# Tuning a nanobody against a MazG domain

The target is an NTP pyrophosphohydrolase MazG putative catalytic core domain-containing protein.

Target sequence: MNQIQIGINEIAGARRLAEHCHRQALNAGWWNDPETGEPHELTPERFAQKLCLIHSEVSEAMEGHRKGLMDDKLPHRQMTEVELADAVIRIFDLGGRAGHDIIGAVIEKLAYNAERADHKPENRAAPGGKKY

Starting nanobody: QVQLVESGGGMVQPGGSLRLSCAASGFDSSKYGLSWVRRAPGKGPEWVSYINASGSLLIYADSVKGRFTISRDNAKNTLYLQMNSLKPEDTALYYCARASFFRPNVNAYWGQGTQVTVSS

The predicted pose of the binder on its target:
Amino acid sequence: MNQIQIGINEIAGARRLAEHCHRQALNAGWWNDPETGEPHELTPERFAQKLCLIHSEVSEAMEGHRKGLMDDKLPHRQMTEVELADAVIRIFDLGGRAGHDIIGAVIEKLAYNAERADHKPENRAAPGGKKY
Amino acid sequence: QVQLVESGGGMVQPGGSLRLSCAASGFDSSKYGLSWVRRAPGKGPEWVSYINASGSLLIYADSVKGRFTISRDNAKNTLYLQMNSLKPEDTALYYCARASFFRPNVNAYWGQGTQVTVSS
């Protein structure tokens, strides 16, 4: 049986980083009306907008991959690396606003995935099986 | 009624080993994640280890990782904690809990605890 072993401080550290992403967005006013200063409500439409912005970062990563580009602002990193990081920042910000424990969900899903793959050896060896 | 009864505590010298057991009754333990939590003198509770229902996920406090091993025997409704290379700072009252690491305040149940004392 495949087992995942994780330290409590690893989990706490990842959660703290996710919280920092949301705190930085709050401090920058991205959850407030720019004219009135009032807090935005997380309406279904705003949730969808934030999801689209996550998609936009993934699309930028695809472009960076296709063109082999380095990042303009962090020129020591590839554009794909930075745009994927931007997507993660937006995921953690939206998760923080929505009260989602993204890190806990990731860990539970990793355990589920490991159990499923371990119980189907044919799938790992068969042509067309998911390798990634 | 849900019951969790710990055993296996005692006094041991530094570097020694102990094996804690937790007998669960009043529920099907194979459907729940189970935990060890400890309370050292003058301190609040500290999460020591967690094992999910299937046994596929093990979580450890960094201070015990590599020295302690959590395991379960679903046929016996029993949770274990093998403690090796014990240190004085491991001295604490150890509780067995039906408490999800991810949702710790939801339907949590606790045992009475078993004392572990590590001193020369």

Numbering runs sequentially along each chain, not by an antibody scheme. Binder S56, L58 and Y60 form backbone hydrogen bonds along the target strand from I4 toward I8. Beside it, binder L57, I59, F101 and F102 cover a largely nonpolar patch including target I8, I11 and I107.

Structures and binding effects alike are computed, reflecting a prediction model's assessment of the interface rather than measurement. Each round alters the parent sequence, the best binder so far.

## Round 1

Problem: What does F102->H in CDR3 do?

Solution: Predicted affinity is about level, so the parent sequence stays. Phenylalanine lies against target G104, I107 and E108, whereas histidine only grazes E108. Binder F101 leaves target I8 and picks up G104 and I107, which may compensate, as may a new hydrogen bond from binder S56 to the target A111 backbone.

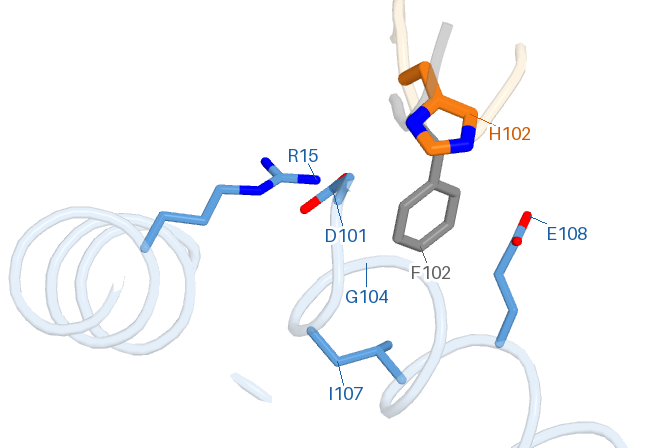
F102->H near target G104, I107 and E108, with the old side chain gray, the new one orange and target residues blue. Dashes in these pictures mark polar contacts in a single prediction; a bond that most other predictions lack is treated as absent in the text.

## Round 2

Problem: How does I59->V in CDR2 fare?

Solution: It is computed to be neutral and is not kept. Valine, one carbon smaller, still reaches target I8 and I11.

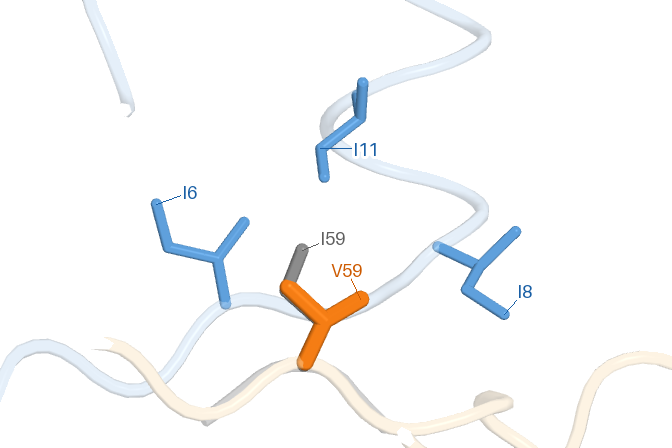
I59->V near target I6, I8 and I11.

## Round 3

Problem: What follows from S56->M in CDR2?

Solution: It is predicted to stabilize the complex and joins the parent sequence. The backbone hydrogen bond to target I4 remains, while methionine adds contact with target M1, N2, A114 and E115. Its length probably lets it cover surface beyond serine's reach.

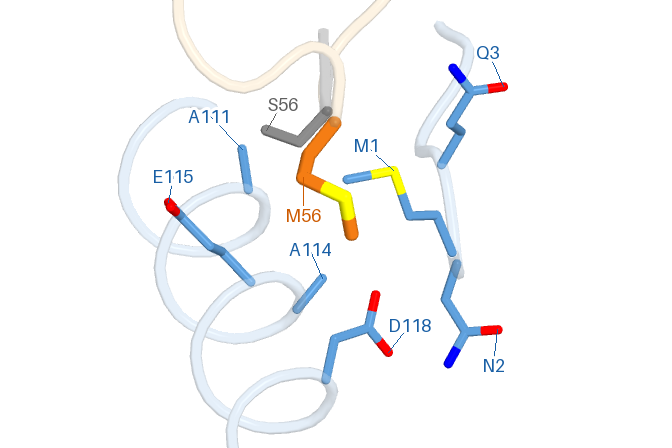
S56->M near target M1, N2, A114 and E115.

## Round 4

Problem: Does F101->Y in CDR3 change anything?

Solution: Predicted binding holds steady, and F101 stays. Either ring rests on target I8 and I11, with no evident benefit from the hydroxyl. Binder M56 loses touch with target M1.

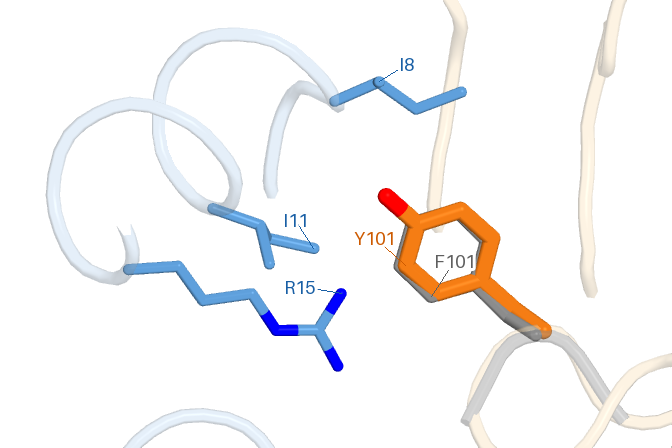
F101->Y near target I8, I11 and R15.

## Round 5

Problem: What about M56->H in CDR2 together with A99->L in CDR3?

Solution: Predicted affinity increases, and both replacements carry forward. Histidine gives up target N2, keeps methionine's other contacts and adds a hydrogen bond to target D118, an acidic partner suited to its polar ring. Binder L57 regains contact with target A111. Position 99 has no stable target contact before or after, but neither replacement can be credited alone.

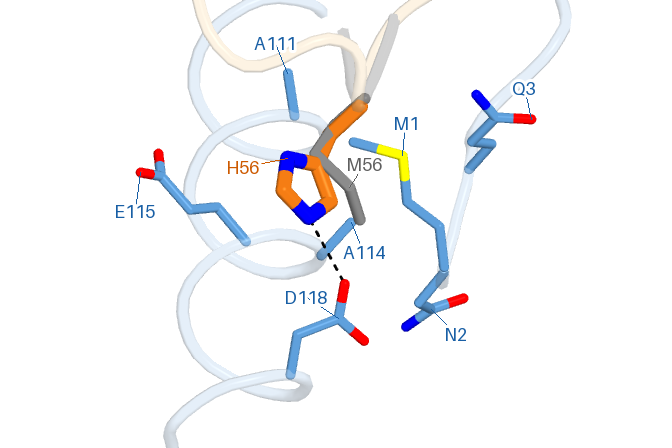
M56->H near target M1, A114, E115 and D118.

## Round 6

Problem: How does S100->D in CDR3 affect the complex?

Solution: It is predicted to boost binding and enters the parent sequence. Neither serine nor the negatively charged aspartate consistently touches the target, so contacts do not explain the gain.

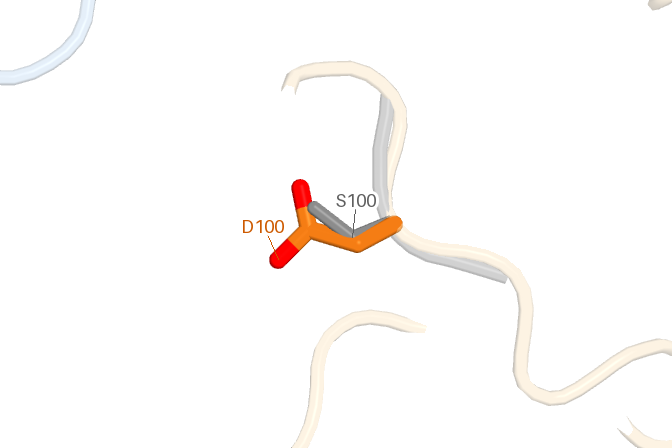
S100->D, with no target residue close enough to draw.

## Round 7

Problem: What happens with A53->P in CDR2?

Solution: The computed result is about even, and alanine stays. Neither it nor the more rigid proline steadily engages the target.

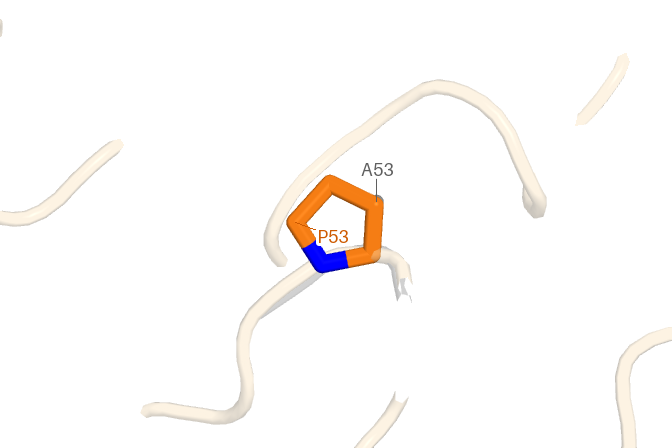
A53->P, with no target residue close enough to draw.

## Round 8

Problem: How do H56->K in CDR2 and R103->Y in CDR3 fare together?

Solution: They are predicted to destabilize the complex greatly and are dropped. Lysine forms a salt bridge with target D118 but loses target M1 and A114. Tyrosine forfeits the parent sequence's salt bridge from binder R103 to target E108 and finds no lasting substitute. Either replacement, or both, could be responsible.

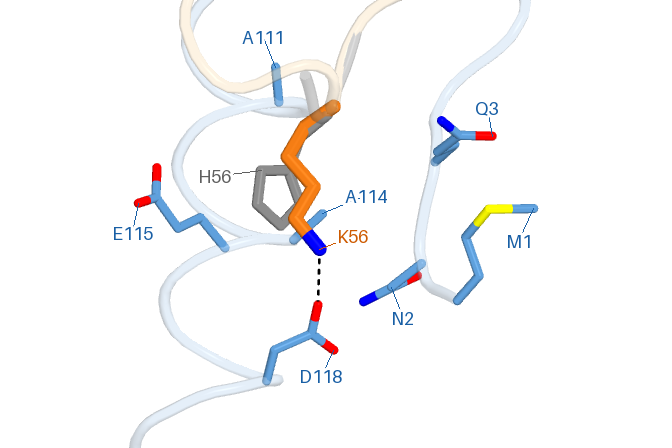
H56->K near target M1, A114, E115 and D118.

## Round 9

Problem: What does F101->Y do in the current parent sequence?

Solution: Predicted affinity again barely moves, and phenylalanine stays. Both aromatic side chains cover target I8 and I11.

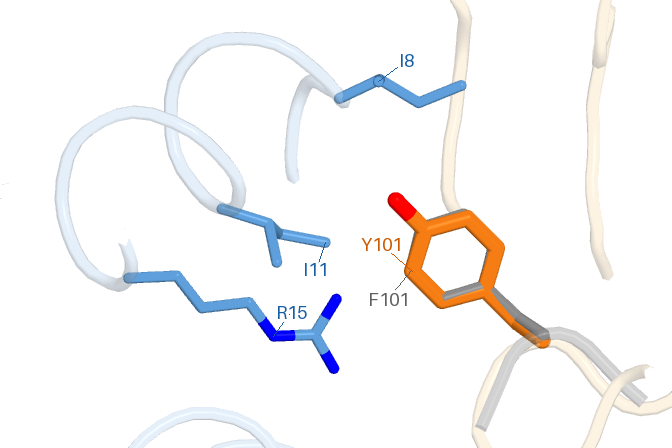
F101->Y near target I8, I11 and R15.

## Round 10

Problem: What is the effect of A108->P in the binder's CDR3?

Solution: It is comparable by the score and is not adopted. Neither residue makes a persistent target contact.

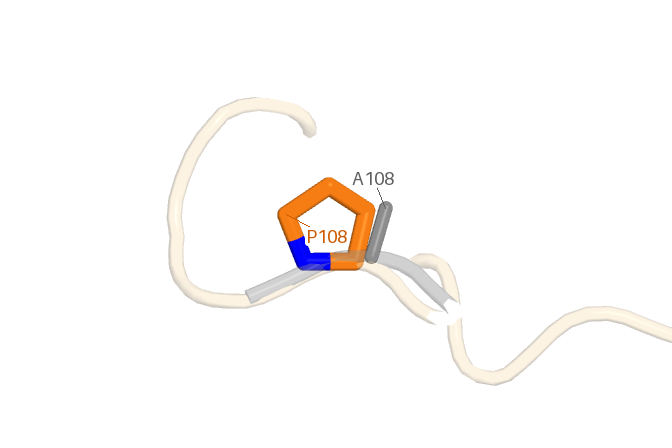
A108->P, with no target residue close enough to draw.

## Round 11

Problem: How does the isomer swap L57->I in CDR2 fare?

Solution: It is computed to be unfavorable, so leucine stays. Both residues touch target I4, I107 and A111, and binder H56 even gains contact with A111. The contacts leave the decline unexplained, though branching nearer the backbone may fit less comfortably.

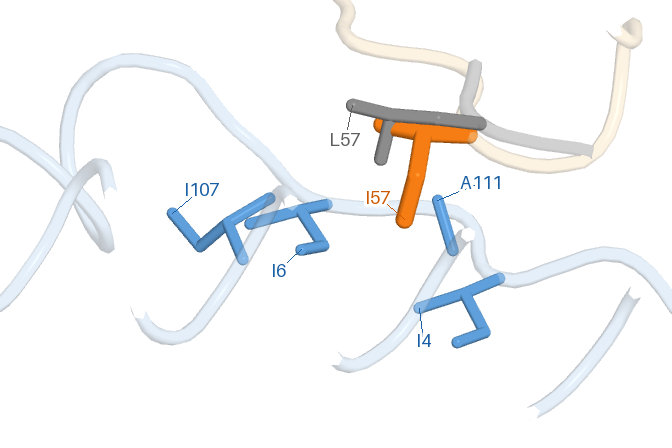
L57->I near target I4, I6, I107 and A111.

## Round 12

Problem: What does F102->Q in CDR3 bring?

Solution: Predicted affinity decreases sharply, and the replacement is discarded. Glutamine loses target G104 and I107 and only brushes E108. A flexible amide probably covers this helix surface poorly, and unlike in round 1, binder F101 does not fill in.

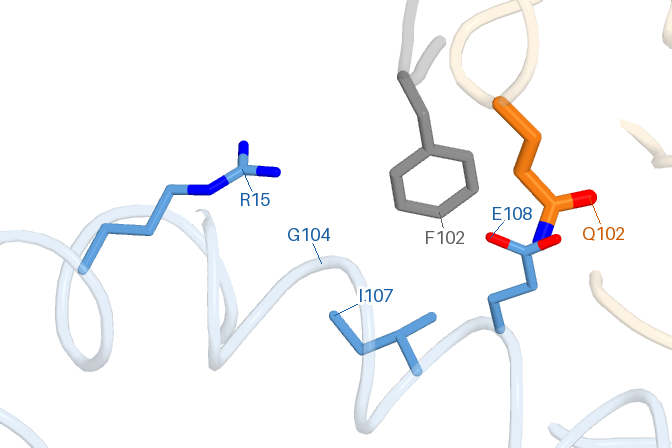
F102->Q near target G104, I107 and E108.

## Round 13

Problem: What if F102->K puts a positive charge there?

Solution: It is predicted to diminish binding greatly and is rejected. Lysine holds no target contact, even with acidic E108. Binder F101 also loses target I8 and I11, and binder R103 loses its salt bridge, suggesting wider disruption of the loop.

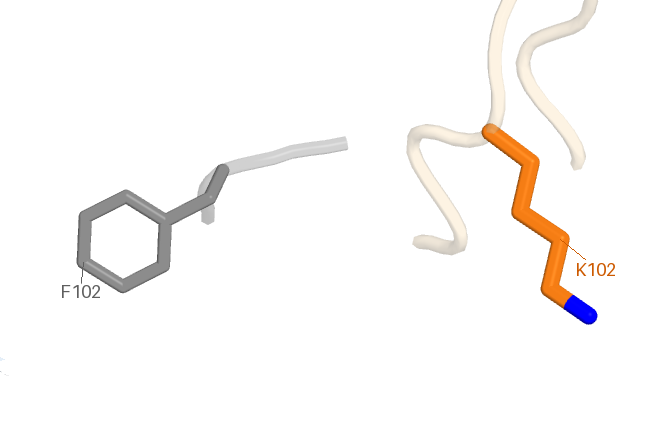
F102->K, with the old binder laid onto the new pose and no target residue close enough to draw.

## Round 14

Problem: How does the small, nonpolar replacement F102->V compare?

Solution: It is far inferior by the score, so F102 stays. Valine makes no sustained contact, and the bridge from binder R103 to target E108 disappears. Nonpolar character without sufficient reach appears inadequate.

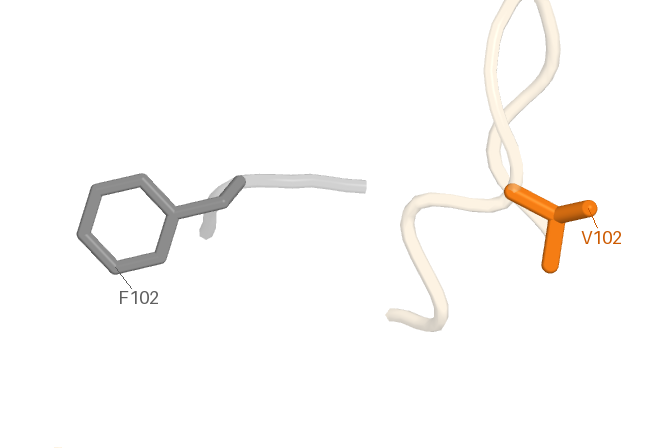
F102->V, with the old binder laid onto the new pose and no target residue close enough to draw.

## Round 15

Problem: What follows from L58->F in CDR2?

Solution: Predicted affinity decreases, and leucine is retained. Both residues lie against target Q3 and Q5 and form backbone hydrogen bonds with I4 and I6. However, binder G55 loses its hydrogen bond to target Q3, perhaps because the bulkier ring disturbs that end of the strand.

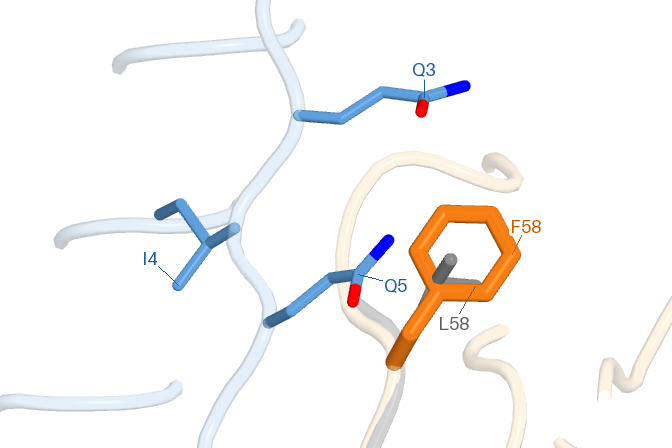
L58->F near target Q3, I4 and Q5.

## Round 16

Problem: What does adding a hydroxyl through F102->Y do?

Solution: It is computed to be strongly unfavorable and is not kept. Tyrosine still meets target G104 and E108 but loses I107, while binder R103 loses its salt bridge. The hydroxyl may force the ring into a poorer position.

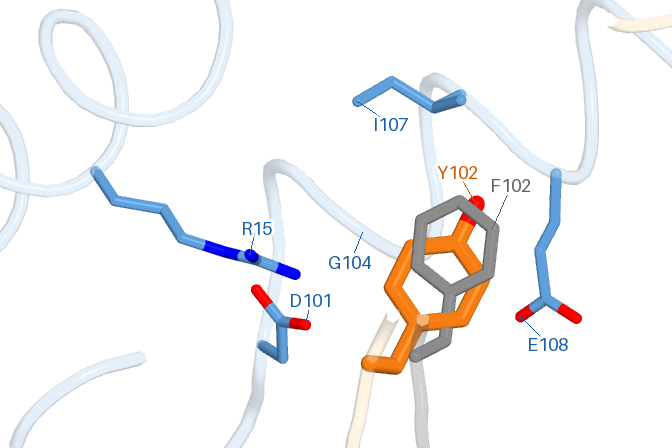
F102->Y near target R15, D101, G104, I107 and E108.

## The resulting design

The best design is the parent sequence from round 6, carrying S56->H, A99->L and S100->D. It is far superior to the start by the score, and its interface is confidently predicted.

Final sequence: QVQLVESGGGMVQPGGSLRLSCAASGFDSSKYGLSWVRRAPGKGPEWVSYINASGHLLIYADSVKGRFTISRDNAKNTLYLQMNSLKPEDTALYYCARLDFFRPNVNAYWGQGTQVTVSS

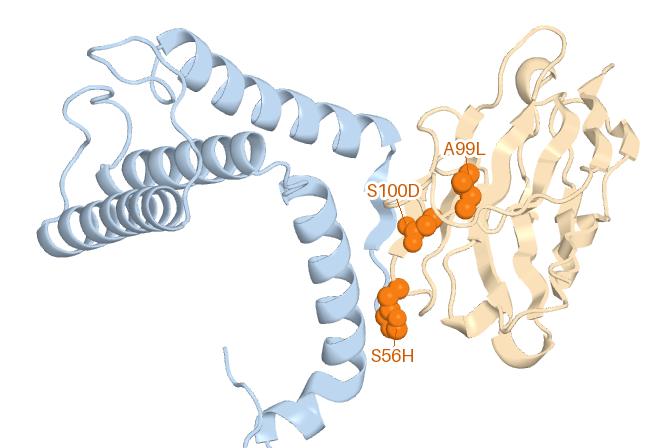
The whole final complex, with the target pale blue, the binder pale orange and side chains that differ from the start as orange spheres.

## What this target wants

The predictions favor backbone pairing of binder positions 56, 58 and 60 with the target strand, supported by nonpolar side chains. Leucine is preferred over isoleucine at 57 and over phenylalanine at 58. Position 59 accepts isoleucine or valine, and 101 accepts phenylalanine or tyrosine, both facing target I8 and I11.

Binder position 56 appears to reward reach toward target M1, A114 and E115. Histidine also bonds to target D118, though its predicted advantage is seen only alongside binder L99. Binder D100 is favored without a steady contact. Salt bridges join binder K65 to target E10 and binder R103 to target E108, but neither is tested in isolation.

Above all, the predictions favor keeping binder F102 against target G104, I107 and E108. Histidine is tolerated in the starting design, but in the improved one, glutamine, lysine, valine and even tyrosine are replacements to avoid.